Researcher: The target is a muconolactone isomerase domain-containing protein from Methylibium sp. Pch-M, and the binder is a nanobody.

Target sequence: MVPGSGGACRRARWQGNPRARAGGDAPKVAASSFRRRPMQVLLHAHLRKPDRMSNQEFFGAWKQESAAVAAGVAAGVIHKVWKVPGRYEVVAIVEVESVEQIDALTHSLPLFKLGYDFMCDFQWTLLGSYEEWSQRLEGLAAG

Starting nanobody: QVQLVESGGGLVQPGRSLRLSCAASGYTFSPILMAWYRQAPGKQRELVASILGESRTKYADSVKGRFTISRDNGKNTVYLQMNSLKPEDTAVYYCNVEFGQYWGQGTQVTVSS

In silico complex, binder last:
């Protein structure tokens, strides 16, 4: 990164303090807009069909889940979602404001509400900004 | 049994305001996601606004800056403040919670001179 170091951004918070912005002016925002940026988390979901479950029941449950996924996309909670070809797997980027929302969202979905959580393997991975990492790399590489 | 009751619709002139309310009952906990949708005659239902948790909101481009979604978790109620109404906002407005699983009956909003 050519322009100044990420120090301005990262160290900028400069003072090293989380949100230790003193000025009353910028980035002065209403309380609700003071919230941190949404966290992006990667969901990798795998559904393991039980041997004795019929296709009708398995795909019927997934159909209900799919409708909820579409609503989540429309509401901006799910940024993007993909089905993994050849596998009962879905990958999604989900935007939340806190880790507690991950559990709340999971328990709100049809698979969990209908009692099919036993066949769900949901793996959540927190994602960070690569741009911020790139800025940090400038400083790390300089030493 | 979850029930959603919308109110606050009506006939108004362009440029005026309305505030919609949707009271949710039958819950033992606050829904994580609450939303307003609308459907005009002959069109598909579309998202108008959503609120995740207490503060993360999203708006359709056509209503940004004019509409505000909010919620009161103590009352399990979601609101839609609609300012600067246009004829294009004419539709039945539906309250929705938890990813489309529960819907209200809708309230008509008509914006016309």
């Amino acid at each position: 990164m050519v322009p100044g170091s990420g120090g301005a951004c990262r160290r900028a918070r400069w003072q090293g303090n989380p949100r230790a912005r003193a000025g009353g002016d910028a980035p002065k925002v209403a309380a609700s807009s003071f919230r941190r940026r949404p966290m992006q988390v990667l969901l990798h979901a795998h559904l393991r069909k039980p041997d004795r479950m019929s296709n009708q029941e398995f795909f019927g449950a997934w159909k209900q889940e799919s409708a909820a996924v579409a609503a989540g996309v429309a509401a901006g909670v799910i940024h993007k979602v993909w089905k993994v070809p050849g596998r009962y797997e879905v990958v999604a980027i989900v935007e939340v404001e806190s880790v507690e929302q991950i559990d709340a969202l999971t328990h709100s979905l049809p698979l969990f509400k209908l009692g099919y959580d036993f066949m769900c393997d949901f793996q959540w991975t927190l994602l960070g900004s690569y741009e911020e990492w790139s800025q940090r790399l400038e400083g790390l590489a300089a030493g | 049994q979850v029930q959603l009751v919308e109110s606050g619709g009506g006939l108004v002139q362009p440029g005026r305001s309305l505030r919609l309310s949707c009271a949710a009952s039958g819950y033992t906990f606050s829904p994580i996601l609450m939303a307003w949708y609308r459907q005009a005659p002959g069109k598909q239902r579309e998202l108008v606004a959503s609120i995740l948790g207490e503060s993360r909101t999203k708006y359709a481009d056509s209503v940004k800056g004019r509409f505000t979604i909010s919620r009161d978790n103590g009352k399990n109620t979601v609101y839609l403040q609609m300012n600067s109404l246009k004829p294009e906002d004419t539709a039945v407005y539906y309250c929705n919670v938890e990813f489309g699983q529960y819907w209200g009956q809708g309230t008509q909003v008509t914006v016309s001179s």

What is the site like?

Modeller: It is largely helical, with alanines and other nonpolar residues bordered by charged side chains. All structures are computed, and each change in binding is a prediction rather than a measurement. Numbering runs sequentially along each chain, not by an antibody scheme.

Researcher: The starting design is our first baseline. What does S50T do?

Modeller: Ser50, in CDR2, rests against target Ala75 and hydrogen-bonds to its backbone. The mutant is a poorer predicted binder. Threonine keeps the contact but loses the bond, and the pose shifts, perhaps to accommodate the added methyl group.

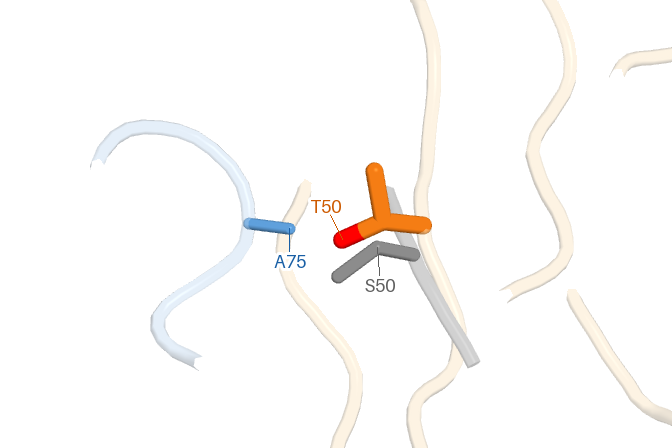
S50T beside target Ala75, with the old side chain gray, the new one orange and target residues blue. These views use one predicted model apiece and draw its polar contacts as dashes; some don't hold up in repeat predictions, and the text doesn't count them.

Researcher: What about S55F with F99Q?

Modeller: Ser55 in CDR2 hydrogen-bonds to target Glu97, while Phe99 in CDR3 covers target Ala68, Ala71, Gly72, Leu105, Ser108 and Leu109. By the model, this design is far less likely to bind. No reliable pose emerges. Losing either the hydrogen bond or the ring's nonpolar packing could matter, and this round cannot separate them.

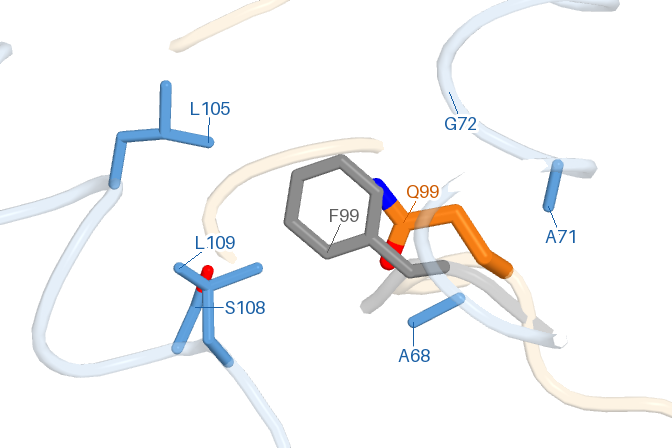
F99Q with target Ala68, Ala71, Gly72, Leu105, Ser108 and Leu109.

Researcher: And F29E together with R56K?

Modeller: Phe29 in CDR1 has no consistent target contact. Arg56 in CDR2 touches target Pro38 and Glu97, forms a salt bridge with Glu95, and bonds to the backbones of Gly76 and Glu95. The pair gives a better predicted binder and becomes the baseline. Lys56 keeps the salt bridge and the Gly76 bond, adding a bond from its own backbone to Glu97, while Glu29 has no steady partner. Lysine may fit this acidic edge more easily, but neither mutation can be credited alone.

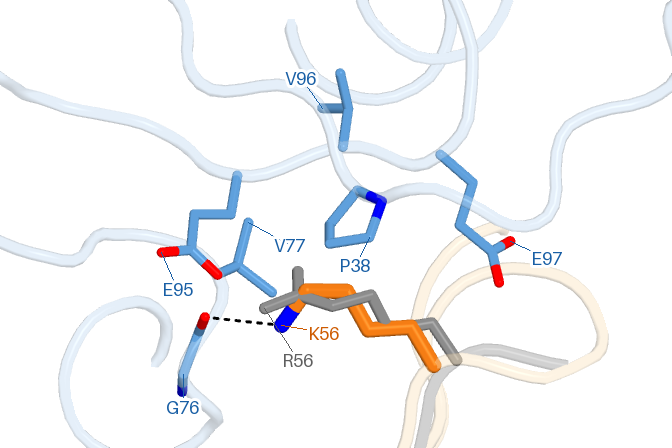
R56K among target Pro38, Gly76, Glu95 and Glu97.

Researcher: How does L52F fare?

Modeller: Leu52 in CDR2 lies against target Val77 and Gln101. Phenylalanine makes the design more likely to bind, by the model, and is carried forward. The ring keeps both partners and also reaches target Val96. Fuller nonpolar packing plausibly outweighs the losses elsewhere, including binder Ser50's hydrogen bond.

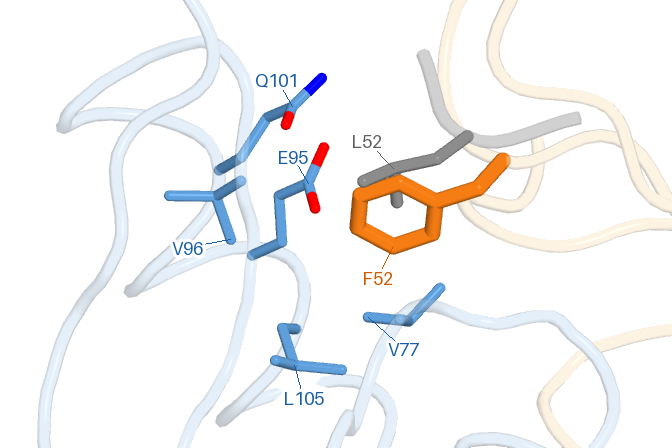
L52F with target Val77, Val96 and Gln101.

Researcher: What happens with F52I?

Modeller: Phe52 spans target Val77, Val96 and Gln101, and replacing it gives a far poorer predicted binder. Isoleucine touches only Val77. Being hydrophobic seems insufficient here: a shorter side chain that branches near the backbone lacks the ring's reach.

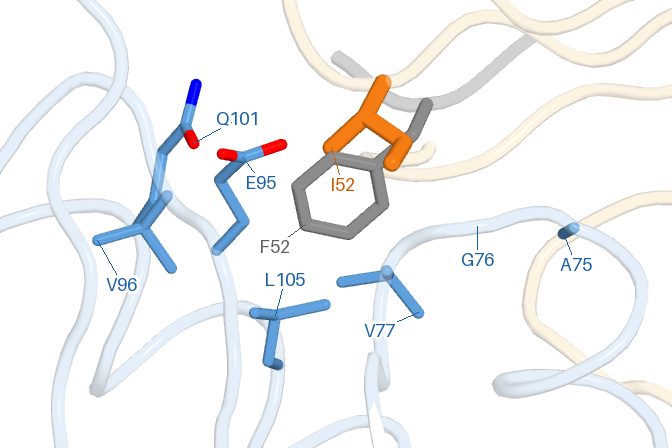
F52I near target Val77, Val96 and Gln101.

Researcher: And F52Y?

Modeller: Again we start from Phe52 against target Val77, Val96 and Gln101. The model makes this mutant far less likely to bind. Tyrosine retains Val77 and hydrogen-bonds to the backbone of target Glu95, but loses the other partners, and binder Lys56 loses its bond to target Gly76. Satisfying the hydroxyl may pull the ring out of position.

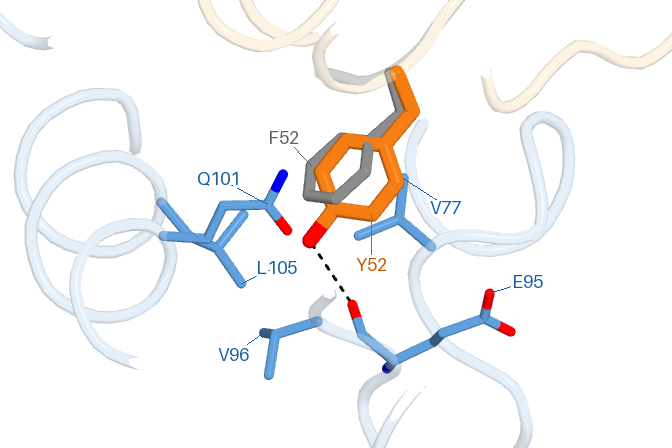
F52Y with target Val77, Glu95 and Val96, the old binder overlaid on the new pose.

Researcher: What do F99S and Q101L do together in CDR3?

Modeller: Phe99 covers target Ala68, Ala71, Gly72, Leu105 and Leu109. The binder's own Gln101 touches target Pro110 and bonds to the backbone of target Ser108. The result is a poorer predicted binder. Ser99 reaches only Ala68, while Leu101 gives up the bond and lies against target Pro110, Lys113 and Leu114. Uncovering the nonpolar patch is a plausible cost, though the two effects are not isolated.

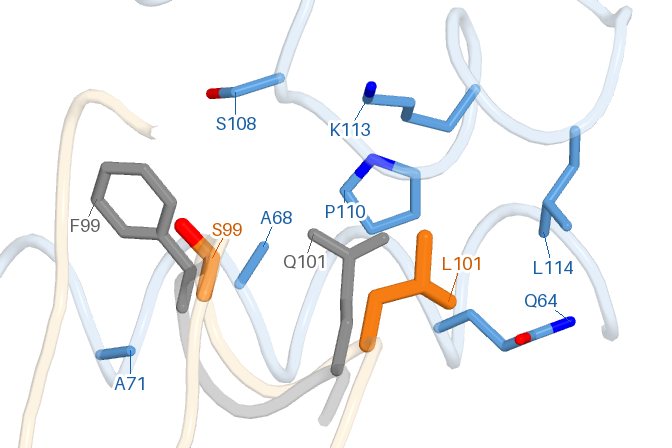
F99S and Q101L with target Ala68, Ser108, Pro110, Lys113 and Leu114.

Researcher: What is predicted for F52E?

Modeller: This replaces the ring that touches target Val77, Val96 and Gln101. The design is far less likely to bind, by the model. Its pose is too uncertain to assign contacts, but placing a carboxylate against valines probably carries a large cost in shedding water.

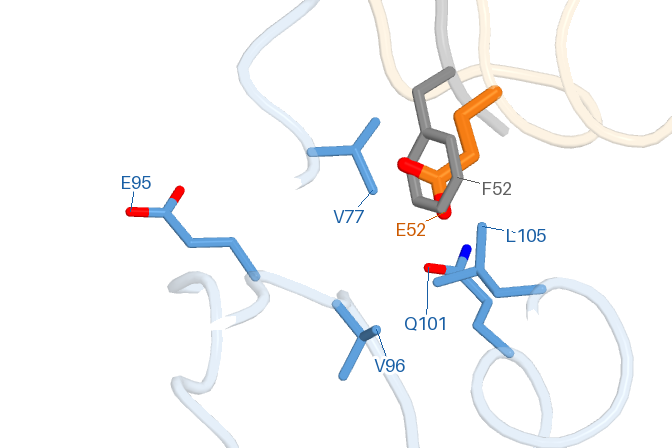
F52E with target Val77, Glu95, Val96 and Gln101.

Researcher: How about F99Y?

Modeller: Phe99 sits over target Ala68, Ala71, Gly72, Leu105 and Leu109. Tyrosine yields a far poorer predicted binder. It keeps most of those neighbours, exchanging Gly72 for target Ser108, so the contacts hardly explain so large a drop. One possibility is that the hydroxyl is buried without a hydrogen-bond partner.

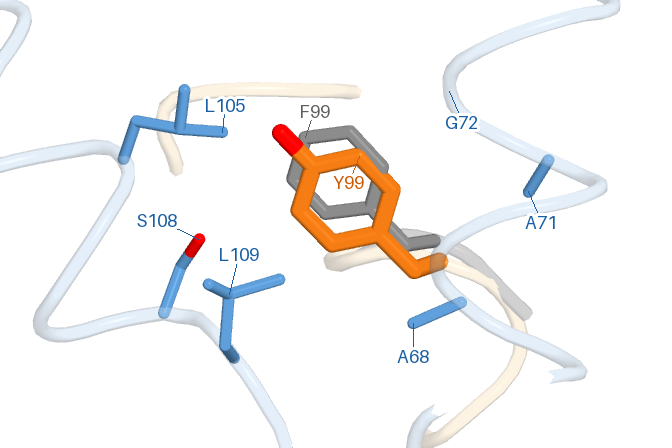
F99Y among target Ala68, Ala71, Gly72, Leu105, Ser108 and Leu109.

Researcher: And Y102L, further along CDR3?

Modeller: Tyr102 leans on target Lys113. By the model, the mutant is about as likely to bind, and the baseline stays. Leucine makes no lasting target contact, which suggests that the tyrosine's contact contributes little.

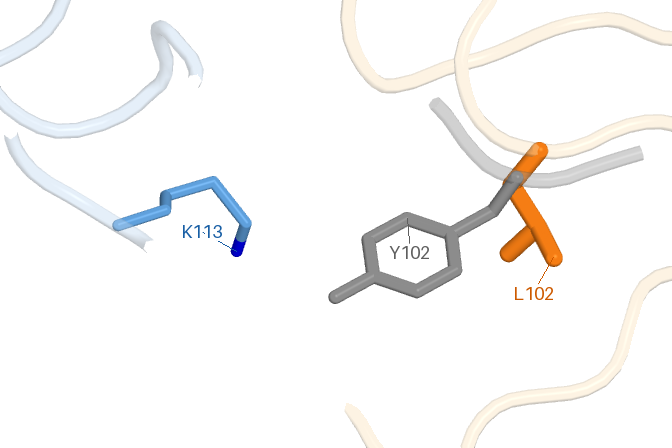
Y102L beside target Lys113.

Researcher: What does F99H do?

Modeller: It alters the ring covering target Ala68, Ala71, Gly72, Leu105 and Leu109. A far poorer predicted binder results. Histidine holds only the alanines, and binder Gln101 loses its bond to target Ser108. A smaller, more polar ring appears ill suited to this patch.

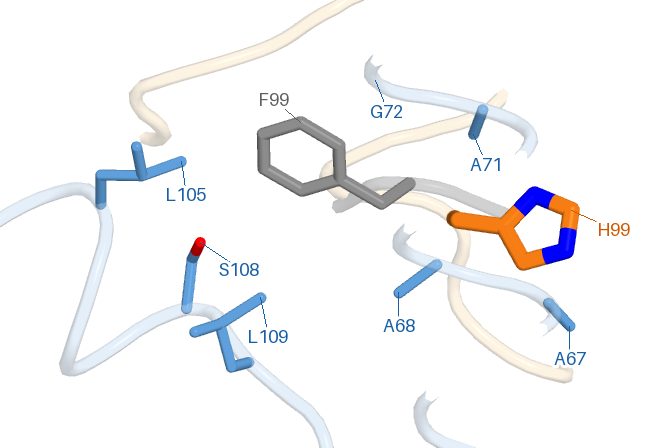
F99H with target Ala68, Ala71, Leu105, Ser108 and Leu109.

Researcher: What about L33F in CDR1?

Modeller: Leu33 touches target Ala75. With phenylalanine, the design is a better predicted binder and becomes the baseline. The ring still touches just Ala75. Elsewhere, binder Ser55 gains a backbone bond to target Glu97, and binder Phe52 loses contact with target Gln101. The ring may cover the alanine better or subtly reseat CDR2, but the contacts do not settle it.

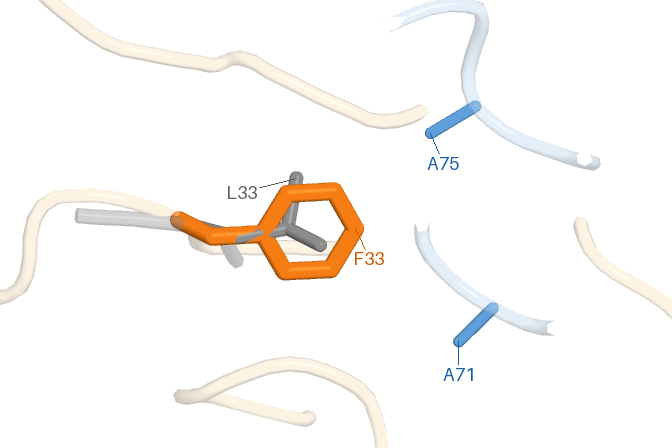
L33F next to target Ala71 and Ala75.

Researcher: How does the neighbouring mutation I32E fare?

Modeller: Ile32 rests on target Gln101 and Ala104. Glutamate leaves the design less likely to bind, by the model. It keeps Ala104 and hydrogen-bonds to that glutamine, but binder Phe52 slips off target Val96. The new bond may not repay the disturbed packing and partial burial of a charge.

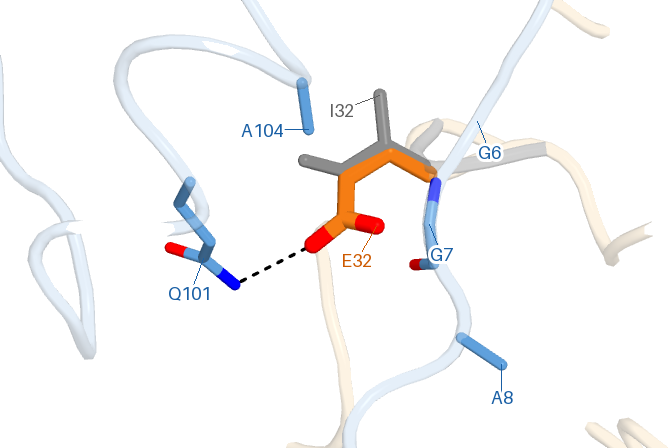
I32E with target Gln101 and Ala104, the old binder overlaid on the new pose.

Researcher: And Y102V?

Modeller: Tyr102 still lies against target Lys113. The mutant is neither a better nor a poorer predicted binder to any clear degree, so tyrosine stays. Valine only grazes the lysine, again suggesting a dispensable contact.

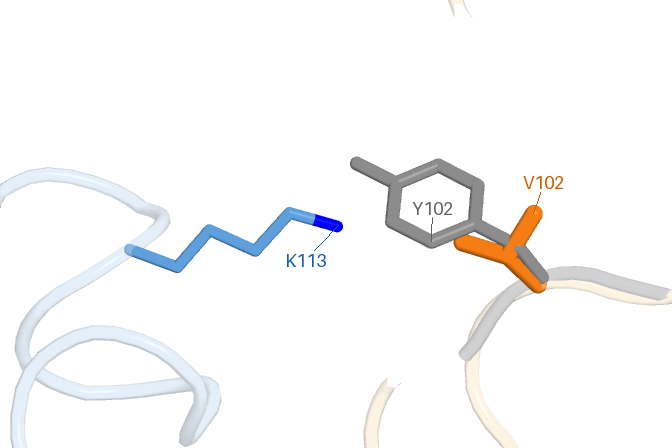
Y102V beside target Lys113, the old binder overlaid on the new pose.

Researcher: What happens with I32S?

Modeller: It replaces the isoleucine against target Gln101 and Ala104, and gives a poorer predicted binder. Serine merely brushes target Ala104 and Ser108, and binder Phe52 again loses target Val96. Nonpolar bulk here may both cover the helix and help position CDR2.

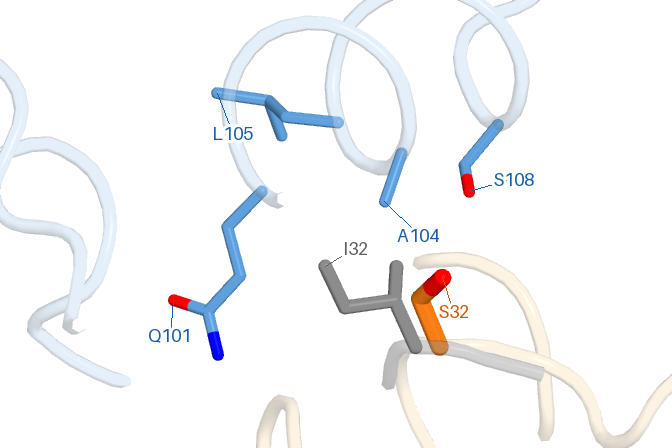
I32S near target Gln101, Ala104, Leu105 and Ser108.

Researcher: What is predicted for K56N?

Modeller: Lys56 touches target Gly76 and Val77, bonds to the Gly76 backbone, forms a salt bridge with Glu95, and bonds through its own backbone to Glu97. The model finds the mutant about equally likely to bind, and the baseline is unchanged. Asparagine keeps only the backbone bond to Glu97. The salt bridge thus seems to add little, perhaps because water competes for both charges.

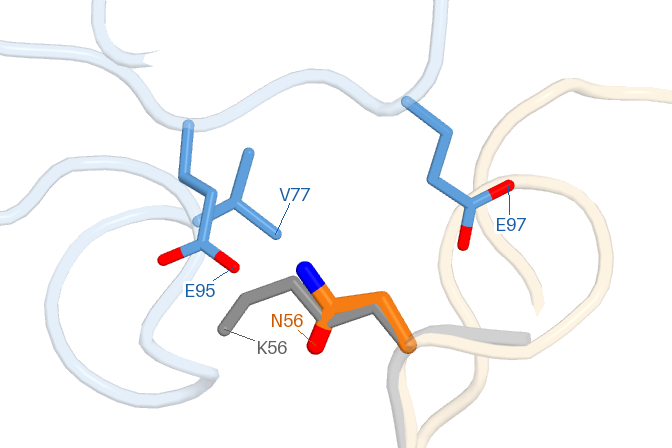
K56N with target Val77, Glu95 and Glu97, the old binder overlaid on the new pose.

Researcher: How about I32L?

Modeller: Ile32 meets target Gln101 and Ala104. Leucine makes a comparable predicted binder and is not carried forward. It retains both partners and adds target Leu105, suggesting that nonpolar bulk matters more here than exact branching.

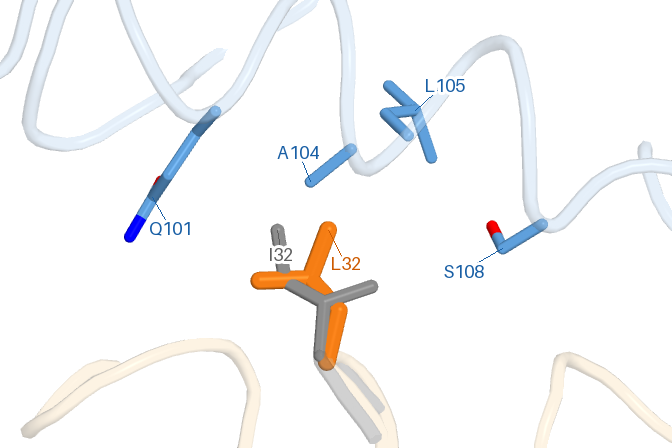
I32L with target Gln101, Ala104 and Leu105.

Researcher: And I32S combined with E54Y?

Modeller: Ile32 touches target Gln101 and Ala104, while Glu54 in CDR2 bonds through its backbone to target Glu97. This design is less likely to bind, by the model. Ser32 keeps only Ala104, Tyr54 finds no stable partner, and binder Ser55 also loses its backbone bond to Glu97. I32S was unfavourable alone and could explain the result; the tyrosine does not rescue it.

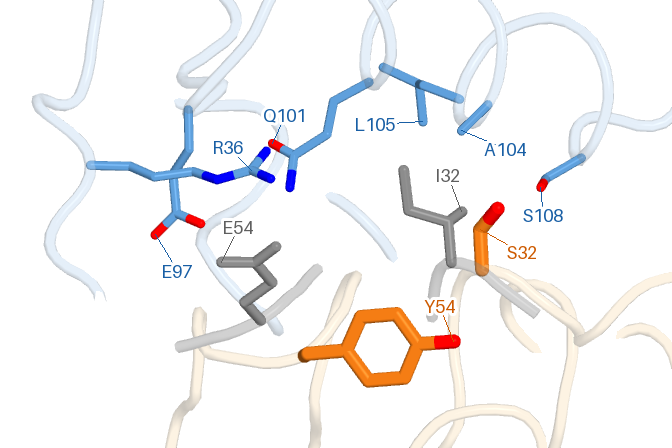
I32S and E54Y with target Arg36, Glu97, Gln101 and Ala104.

Researcher: Which design is best overall?

Modeller: The one carrying F29E, L33F, L52F and R56K. It is a far better predicted binder than the start, with a confidently modelled interface.

Final sequence: QVQLVESGGGLVQPGRSLRLSCAASGYTESPIFMAWYRQAPGKQRELVASIFGESKTKYADSVKGRFTISRDNGKNTVYLQMNSLKPEDTAVYYCNVEFGQYWGQGTQVTVSS

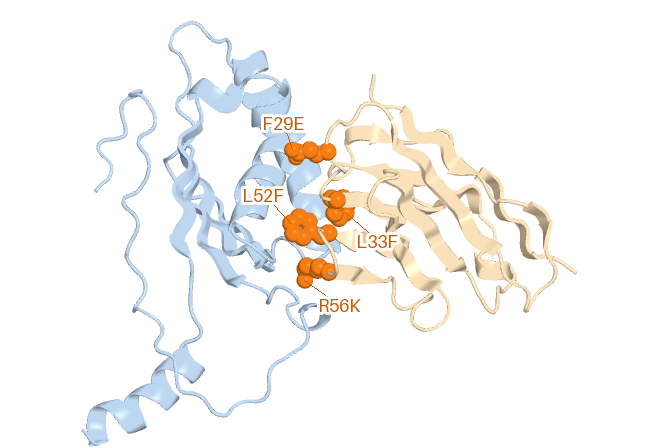
The whole final complex, with the target pale blue, the binder pale orange and side chains that differ from the start as orange spheres.

Researcher: What does this target want from a binder?

Modeller: The predictions favor phenylalanine at binder positions 52 and 99, the first against target Val77, Val96 and Leu105, the second over Ala68, Ala71, Gly72, Leu105 and Leu109. In CDR1, they favor phenylalanine over leucine at 33, against target Ala75, and isoleucine or leucine at 32, against target Ala104.

Around that nonpolar centre, the backbone of binder residues 54 to 56 bonds to target Glu97, binder Glu98 pairs with target Lys113, and binder Gln101 bonds to target Ser108, although no round isolates the worth of these links. Binder position 56 accepts lysine or asparagine, and 102 accepts tyrosine, leucine or valine.

The predictions argue against threonine at binder position 50, serine or glutamate at 32, and above all smaller or more polar side chains at 52 and 99, where even tyrosine's single added hydroxyl is expected to weaken binding greatly.